The target is cytidine deaminase: MTPEELIAAARKAQNNSYSPYSQFKVGAALLTDGGNIYTGVNVENASFGLTVCAERVAIFNAISNGEKDFSAIAITGDHKGYTYPCGACLQVLAEFSPQIKILLTDENDNYQEYYLKDLLPQLFSLENQEVNI

The starting nanobody, numbered sequentially along its chain: EVQLVESGGGLVQAGGSLRLSCAASGRLSNVVALGWFRQAPGKERTFVARILLSDGSTYYADSVKGRFTISRDNAKNTVYLQMNSLKPEDTAIYYCAARAETPYSIRYEYWGQGTQVTVSS

This is the structural model for those sequences.
């Protein structure tokens, strides 16, 4: 896998976003250890609690296809600046691959690499009895 | 439908070389990469190398970089894996695979039957 290949998959998927309320299209591309790529886009709902982010759509797509181990996810957006995952999306990613690499992209597909633990450093302390969820 | 047929496996001494071939046929319109995976006895199948059909760019697992080379013959839809400086830990069944793109995923959908490579010390 190259970062550019994964980002291109996320950017291509982004065009299928359902985002009539925010007008903000987000794409995600999830890489498995086996070299498969699964994509997702944000799917909004008028009731904000029912909106599903691109990252969650991608991981649900992969899980429903029998995948279990993920090495990286790329996230794209259609406005200026870097597109960051929310805490809910980080928590869902952590359920399956707490060591996952995250590629954050800007509008020109420049990217920054993070590990999930760098963005949500208390994640394994959640498993360490510090979590009330 | 895509069909993949591997050949070129065999027994070789450590430090030796082998060249694997994979003939691809059928409907390749959504195939974006061809690659090689391997499965050692009692282990999960692992990635070895792939070549993109769009521009011929290659990518290798760390364990084989500098020793293995993936290439293709566009005229014959054949992909090769040149394996040099072979080690006993390279012993495995080697599978050719085709990565296909759909609107929602890019997956290794098509697999050959595999060819055995055995590296003796």
């Amino acid at each position: 896998m190259t970062p550019e290949e994964l980002i291109a998959a996320a950017r291509k998927a982004q065009n299928n976003s359902y985002s009539p309320y925010s007008q903000f299209k987000v794409g995600a591309a999830l890489l498995t250890d086996g070299g498969n790529i699964y994509t997702g886009v944000n799917v909004e709902n008028a009731s904000f609690g029912l909106t599903v982010c691109a990252e969650r759509v991608a991981i649900f797509n992969a899980i429903s296809n029998g995948e279990k181990d993920f090495s990286a996810i790329a996230i794209t957006g259609d406005h200026k600046g870097y597109t960051y995952p929310c805490g809910a999306c980080l928590q869902v990613l952590a359920e399956f691959s707490p060591q996952i690499k995250i590629l954050l992209t800007d509008e020109n597909d420049n990217y920054q690499e993070y590990y999930l633990k760098d963005l949500l450093p208390q994640l394994f302390s959640l498993e360490n009895q510090e979590v009330n969820i | 439908e895509v069909q993949l047929v591997e050949s070129g496996g065999g027994l070789v001494q450590a430090g030796g070389s082998l060249r694997l071939s994979c003939a691809a046929s059928g409907r390749l319109s959504n195939v974006v990469a061809l690659g090689w995976f391997r499965q050692a006895p009692g282990k999960e199948r692992t990635f070895v190398a792939r070549i993109l059909l769009s521009d011929g760019s290659t990518y290798y697992a760390d364990s084989v970089k500098g020793r293995f080379t993936i290439s293709r013959d566009n005229a014959k839809n054949t992909v090769y894996l040149q394996m040099n400086s072979l080690k006993p830990e390279d012993t495995a069944i080697y599978y050719c695979a085709a990565r296909a793109e759909t609107p929602y995923s890019i997956r290794y959908e098509y697999w050959g039957q595999g060819t055995q490579v055995t590296v003796s010390s």

All structures and changes in binding described here are computed predictions, not measurements.

## Variant 1: Y59S, Y104I, I106W, Y108H

There is reason to expect that Y59S, Y104I, I106W and Y108H together make binding much weaker. In the starting binder, Y104 and I106 of CDR3 pair backbone to backbone with target strand residues T39 and I37, while Y108 rests on target G35 and Y59 on target M1. The variant has no reliable pose, perhaps because tryptophan crowds the strand pairing. The starting sequence remains the working design.

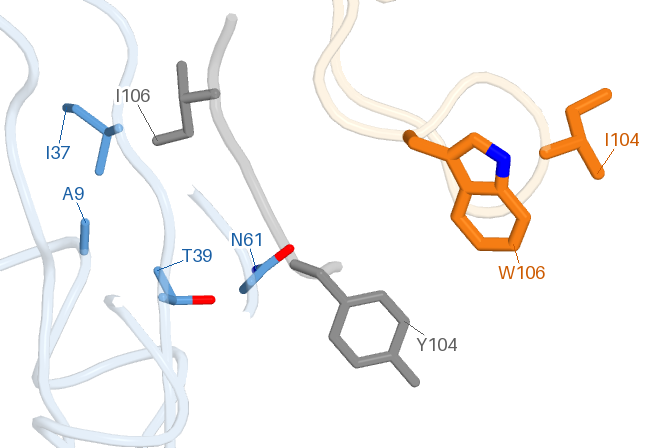
I106W and Y104I laid onto the earlier pose, with old side chains gray, new ones orange, and target A9, I37, T39 and N61 blue. Here and below, any dashes link polar atoms that lie close in one sampled model; the discussion ignores those that don't recur across predictions.

## Variant 2: Y59W, R99N, S105Y, R107L

Y59W, R99N, S105Y and R107L in the binder are expected to lower affinity sharply. Leucine cannot make R107's hydrogen bonds to target Y38 and N65, and asparagine cannot keep R99's salt bridge to target E5. Tyrosine may also be too large where S105 meets target Y38. No convincing complex emerges, and the mutations are dropped.

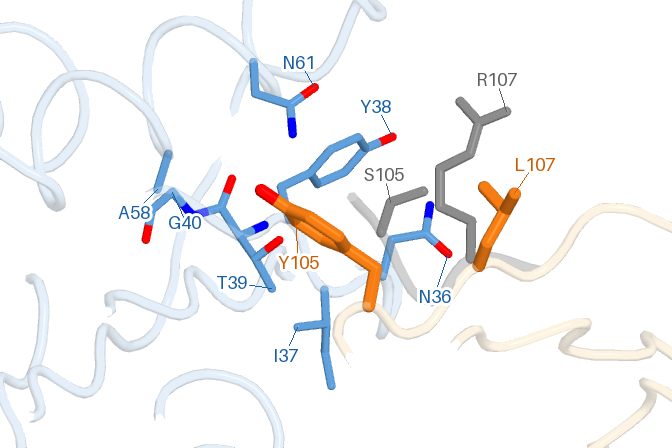
S105Y and R107L on the earlier pose, near target N36, Y38 and N61.

## Variant 3: E101I, S105N

After E101I and S105N, predicted affinity is far lower. Isoleucine removes the charge that pairs binder E101 with K12 on a target helix, and asparagine enlarges the side chain lying against target Y38. Either could explain why the binder no longer docks convincingly, and neither is kept.

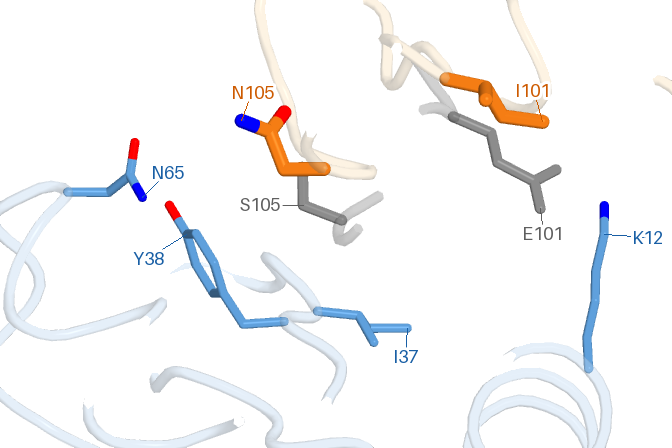
S105N and E101I on the earlier pose, with target K12 and Y38.

## Variant 4: R99E, Y104T

When R99E and Y104T are introduced into the working design, modelled binding improves. Binder T104 keeps the tyrosine's hydrogen bonds to target T39 and N61, which use the binder's backbone and so need no ring. Binder position 99 gives up its salt bridge to target E5 and now only grazes target M1 and G35. These contacts do not explain the gain, and neither mutation can be credited alone. Both enter the working design.

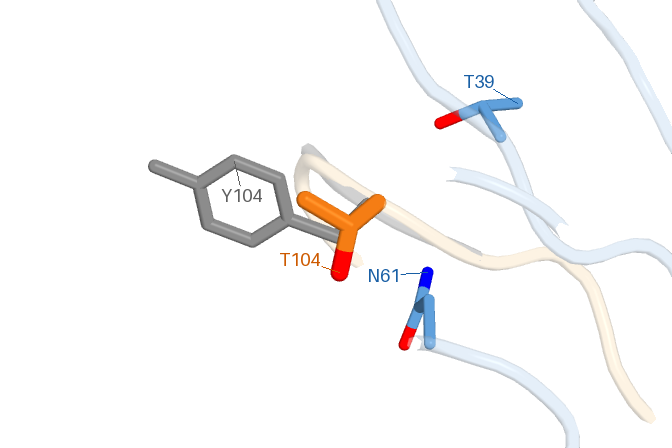
Y104T beside target T39 and N61.

## Variant 5: L52H, E101W

For binding to the target, L52H with E101W is predicted to be very harmful. Binder L52 has only a glancing contact with target E5 to lose, whereas E101 forms a salt bridge with target K12. Losing that charge pair is a plausible reason why no dependable pose remains. The working design stands.

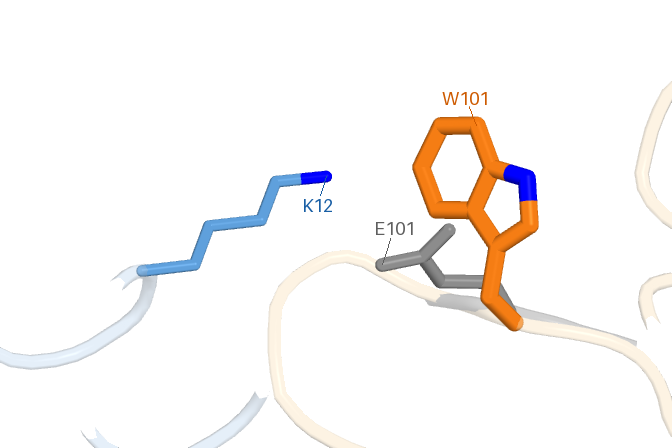
E101W beside target K12.

## Variant 6: E99R, S105P, R107K, Y108M

E99R, S105P, R107K and Y108M can be expected to make binding much weaker. Arginine at 99 simply restores the starting residue, so suspicion falls on the others. Proline may distort the backbone running along the target strand, lysine may not reproduce R107's hydrogen bonds to target Y38 and N65, and methionine replaces the aromatic residue against target G35. The binder's placement becomes uncertain, and the set is discarded.

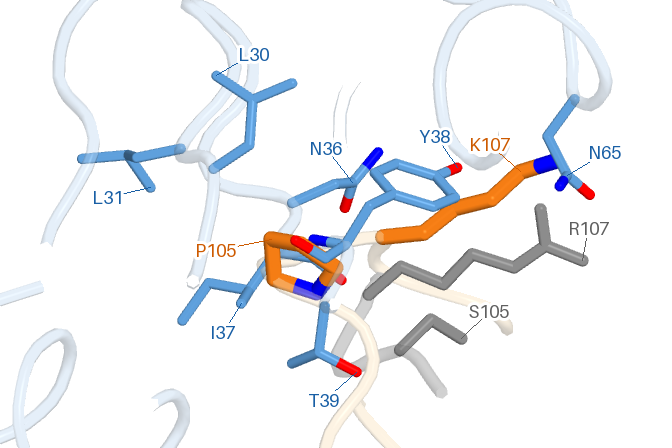
S105P and R107K on the earlier pose, near target N36, Y38 and N65.

## Variant 7: S29F, L52Y, T104Y, I106G

S29F, L52Y, T104Y and I106G are expected to reduce affinity greatly. Binder S29 and L52 make little or no contact beforehand, and tyrosine at 104 is accommodated in the starting design. The likeliest cause of the unsettled pose is glycine, which removes I106's packing against target I37 and loosens a paired backbone. Nothing is carried forward.

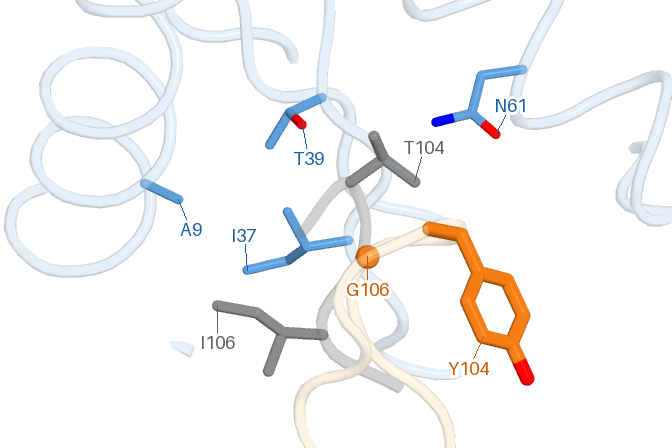
T104Y and I106G on the earlier pose, with target I37, T39 and N61.

## Variant 8: L52R, S54E, Y59Q, E109D

After L52R, S54E, Y59Q and E109D, computed affinity is higher. Where leucine only brushed target E5, binder R52 packs against it and forms a salt bridge, joining binder R50 at that glutamate. Binder Q59 keeps the contact with target T2 that tyrosine has in the working design, packs against target M1, and hydrogen bonds to the M1 backbone.

Binder positions 54 and 109 make no lasting contact before or after. The gain therefore probably comes from R52, Q59 or both, though neither is isolated. All four mutations join the working design.

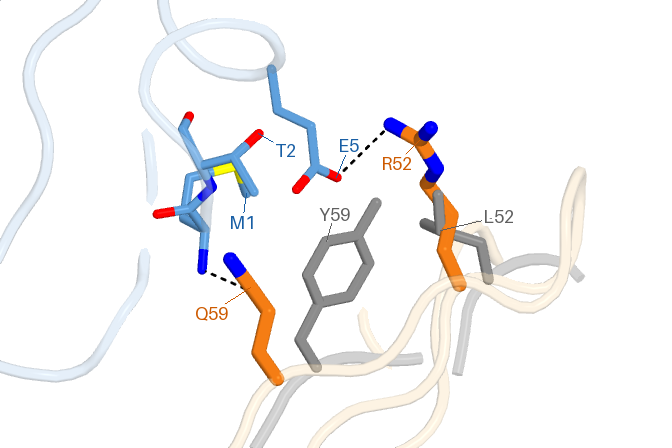
Y59Q and L52R with target M1, T2 and E5.

## Variant 9: E99D, S105Q, I106M, R107K

When E99D, S105Q, I106M and R107K enter the working design, predicted binding is severely weakened. Every charge is preserved, yet no clear pose is found, which suggests that shape matters here. Glutamine adds bulk at target Y38, methionine loses isoleucine's branching at target I37, and lysine offers fewer hydrogen-bond donors than arginine. The variant is set aside.

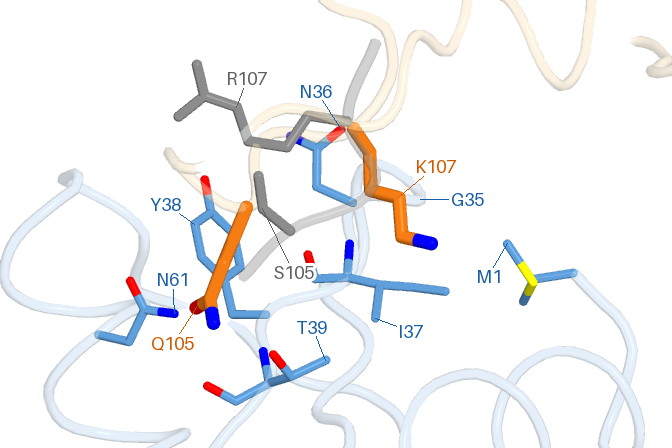
S105Q and R107K on the earlier pose, along target G35 to T39.

## Variant 10: E101I, T104V, S105A, I106M

The combination of E101I, T104V, S105A and I106M is modelled as highly damaging to binding. It removes the charge facing target K12, strips the hydroxyls from binder positions 104 and 105, and reshapes the side chain against target I37. Without a trustworthy pose these effects cannot be separated. The working design is unchanged.

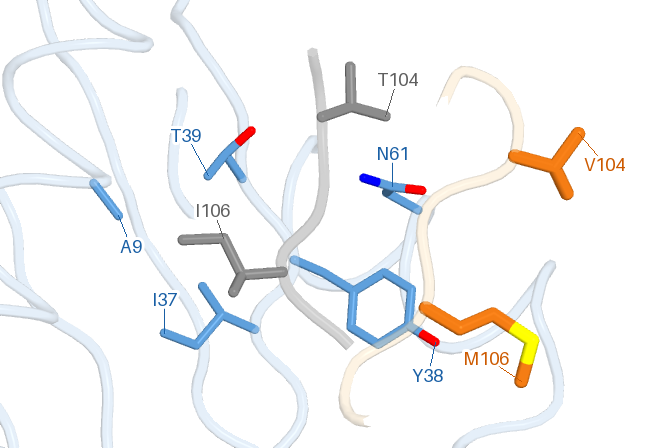
I106M and T104V on the earlier pose, near target I37, T39 and N61.

## Variant 11: T104M, R107N

There is reason to expect that T104M and R107N make binding far weaker. Binder position 104 makes the same backbone bonds as either tyrosine or threonine, so R107N is the stronger suspect. Asparagine is probably too short to lie along target N36 and Y38 while reaching N65. No firm pose is available to check this, and both mutations are dropped.

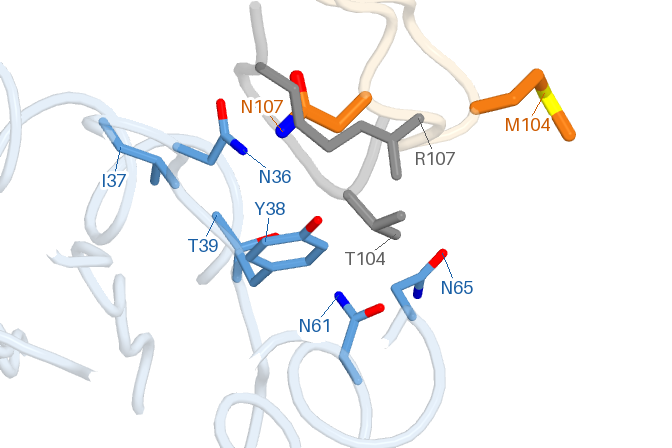
R107N and T104M on the earlier pose, with target N36, Y38, T39 and N65.

## Variant 12: R50Y, I106V

R50Y and I106V in the binder are expected to lower affinity steeply. Tyrosine cannot replace R50's salt bridge to target E5, and valine trims a carbon from the side chain packed against target I37. The charge loss is the larger chemical change, but either may account for the poorly defined complex. Neither is retained.

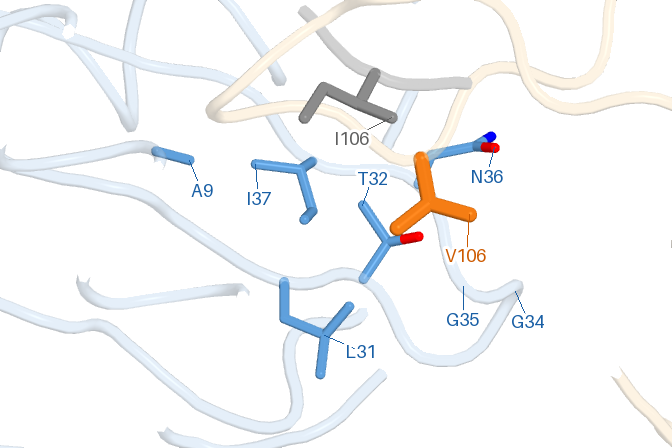
I106V on the earlier pose, near target A9, L31 and I37.

## Variant 13: R50K, R52Y, S105L, Y108Q

After R50K, R52Y, S105L and Y108Q, predicted affinity is much lower. Both binder arginines at target E5 are replaced, leaving a lysine to supply the charge. Leucine may crowd target Y38, and glutamine offers no ring to lay against target G35. The binder cannot be placed reliably, and the working design stays.

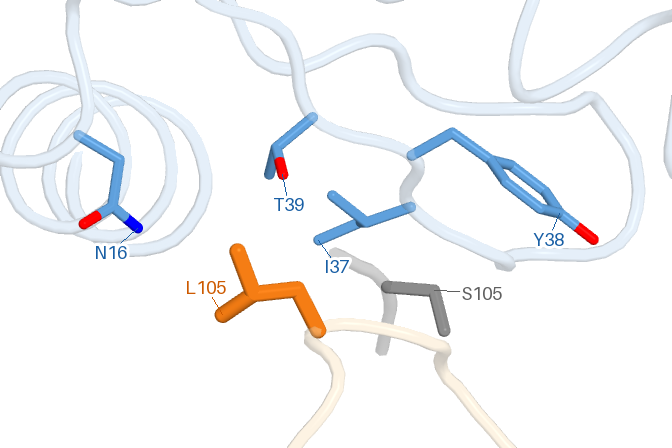
S105L on the earlier pose, with target N16, I37, Y38 and T39.

## Variant 14: E99T, R107W

When E99T and R107W are introduced, modelled binding is greatly weakened. Binder E99 has little contact to lose, so the uncertain pose more likely reflects R107W. A rigid indole is a poor substitute for a flexible arginine that hydrogen bonds to both target Y38 and N65. The pair is not adopted.

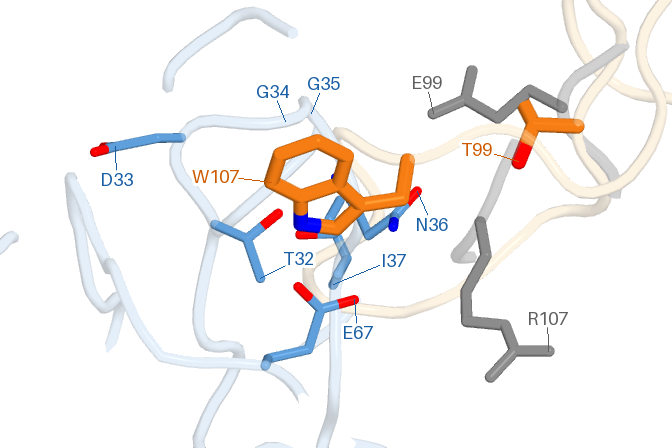
R107W and E99T on the earlier pose, near target G35, N36 and E67.

## Variant 15: R52M, T104D, I106T, Y108Q

For binding, R52M, T104D, I106T and Y108Q together are predicted to be strongly detrimental. Methionine forfeits a salt bridge to target E5. The other mutations put a charge beside target T39 and more polar side chains against target I37 and G35, which may undermine the strand pairing. No credible pose results, and the variant is rejected.

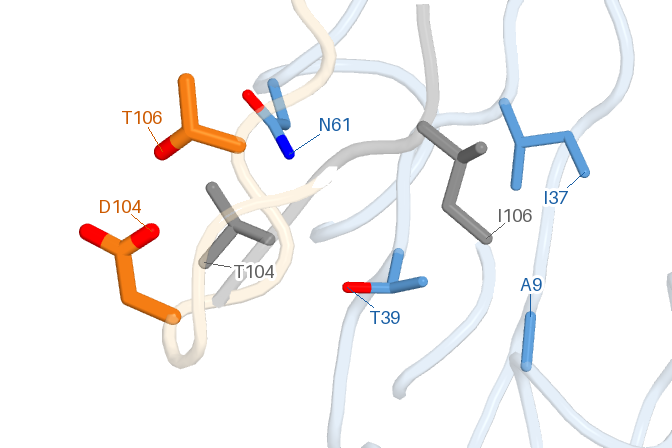
T104D and I106T on the earlier pose, with target A9, I37, T39 and N61.

## What the target wants

The best design is variant 8, which carries L52R, S54E, Y59Q, R99E, Y104T and E109D. It is predicted to bind far better than the start, with moderate confidence in the modelled interface.

Its sequence is: EVQLVESGGGLVQAGGSLRLSCAASGRLSNVVALGWFRQAPGKERTFVARIRLEDGSTQYADSVKGRFTISRDNAKNTVYLQMNSLKPEDTAIYYCAAEAETPTSIRYDYWGQGTQVTVSS

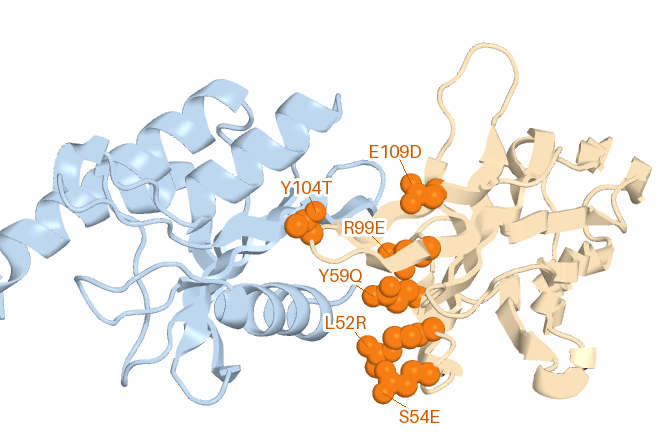
The final complex, with the target pale blue, the binder pale orange, and side chains that differ from the start as orange spheres.

The predictions favor a CDR3 whose residues 104 to 108 run along target G35 to T39, held by backbone hydrogen bonds. The favored binder side chains are threonine at 104, a small serine at 105 against target Y38, and a branched, hydrophobic isoleucine at 106 against target I37. A long arginine at 107 reaches target Y38 and N65, and an aromatic tyrosine at 108 rests on target G35.

Around that strand, the predictions favor complementary charges, with binder R50 and R52 at target E5 and binder E101 at target K12. A polar glutamine at binder position 59 engages the target's N-terminus.

They disfavor replacing binder E101, S105, I106 or R107. Every variant that alters any of these is predicted to bind far worse, even when the substitutions look conservative, although no mutation is tested alone. Replacements of binder R50 and Y108 also appear only in much poorer variants. Both predicted gains leave all of these residues intact and instead change positions that are peripheral, lightly engaged or bonded through the backbone.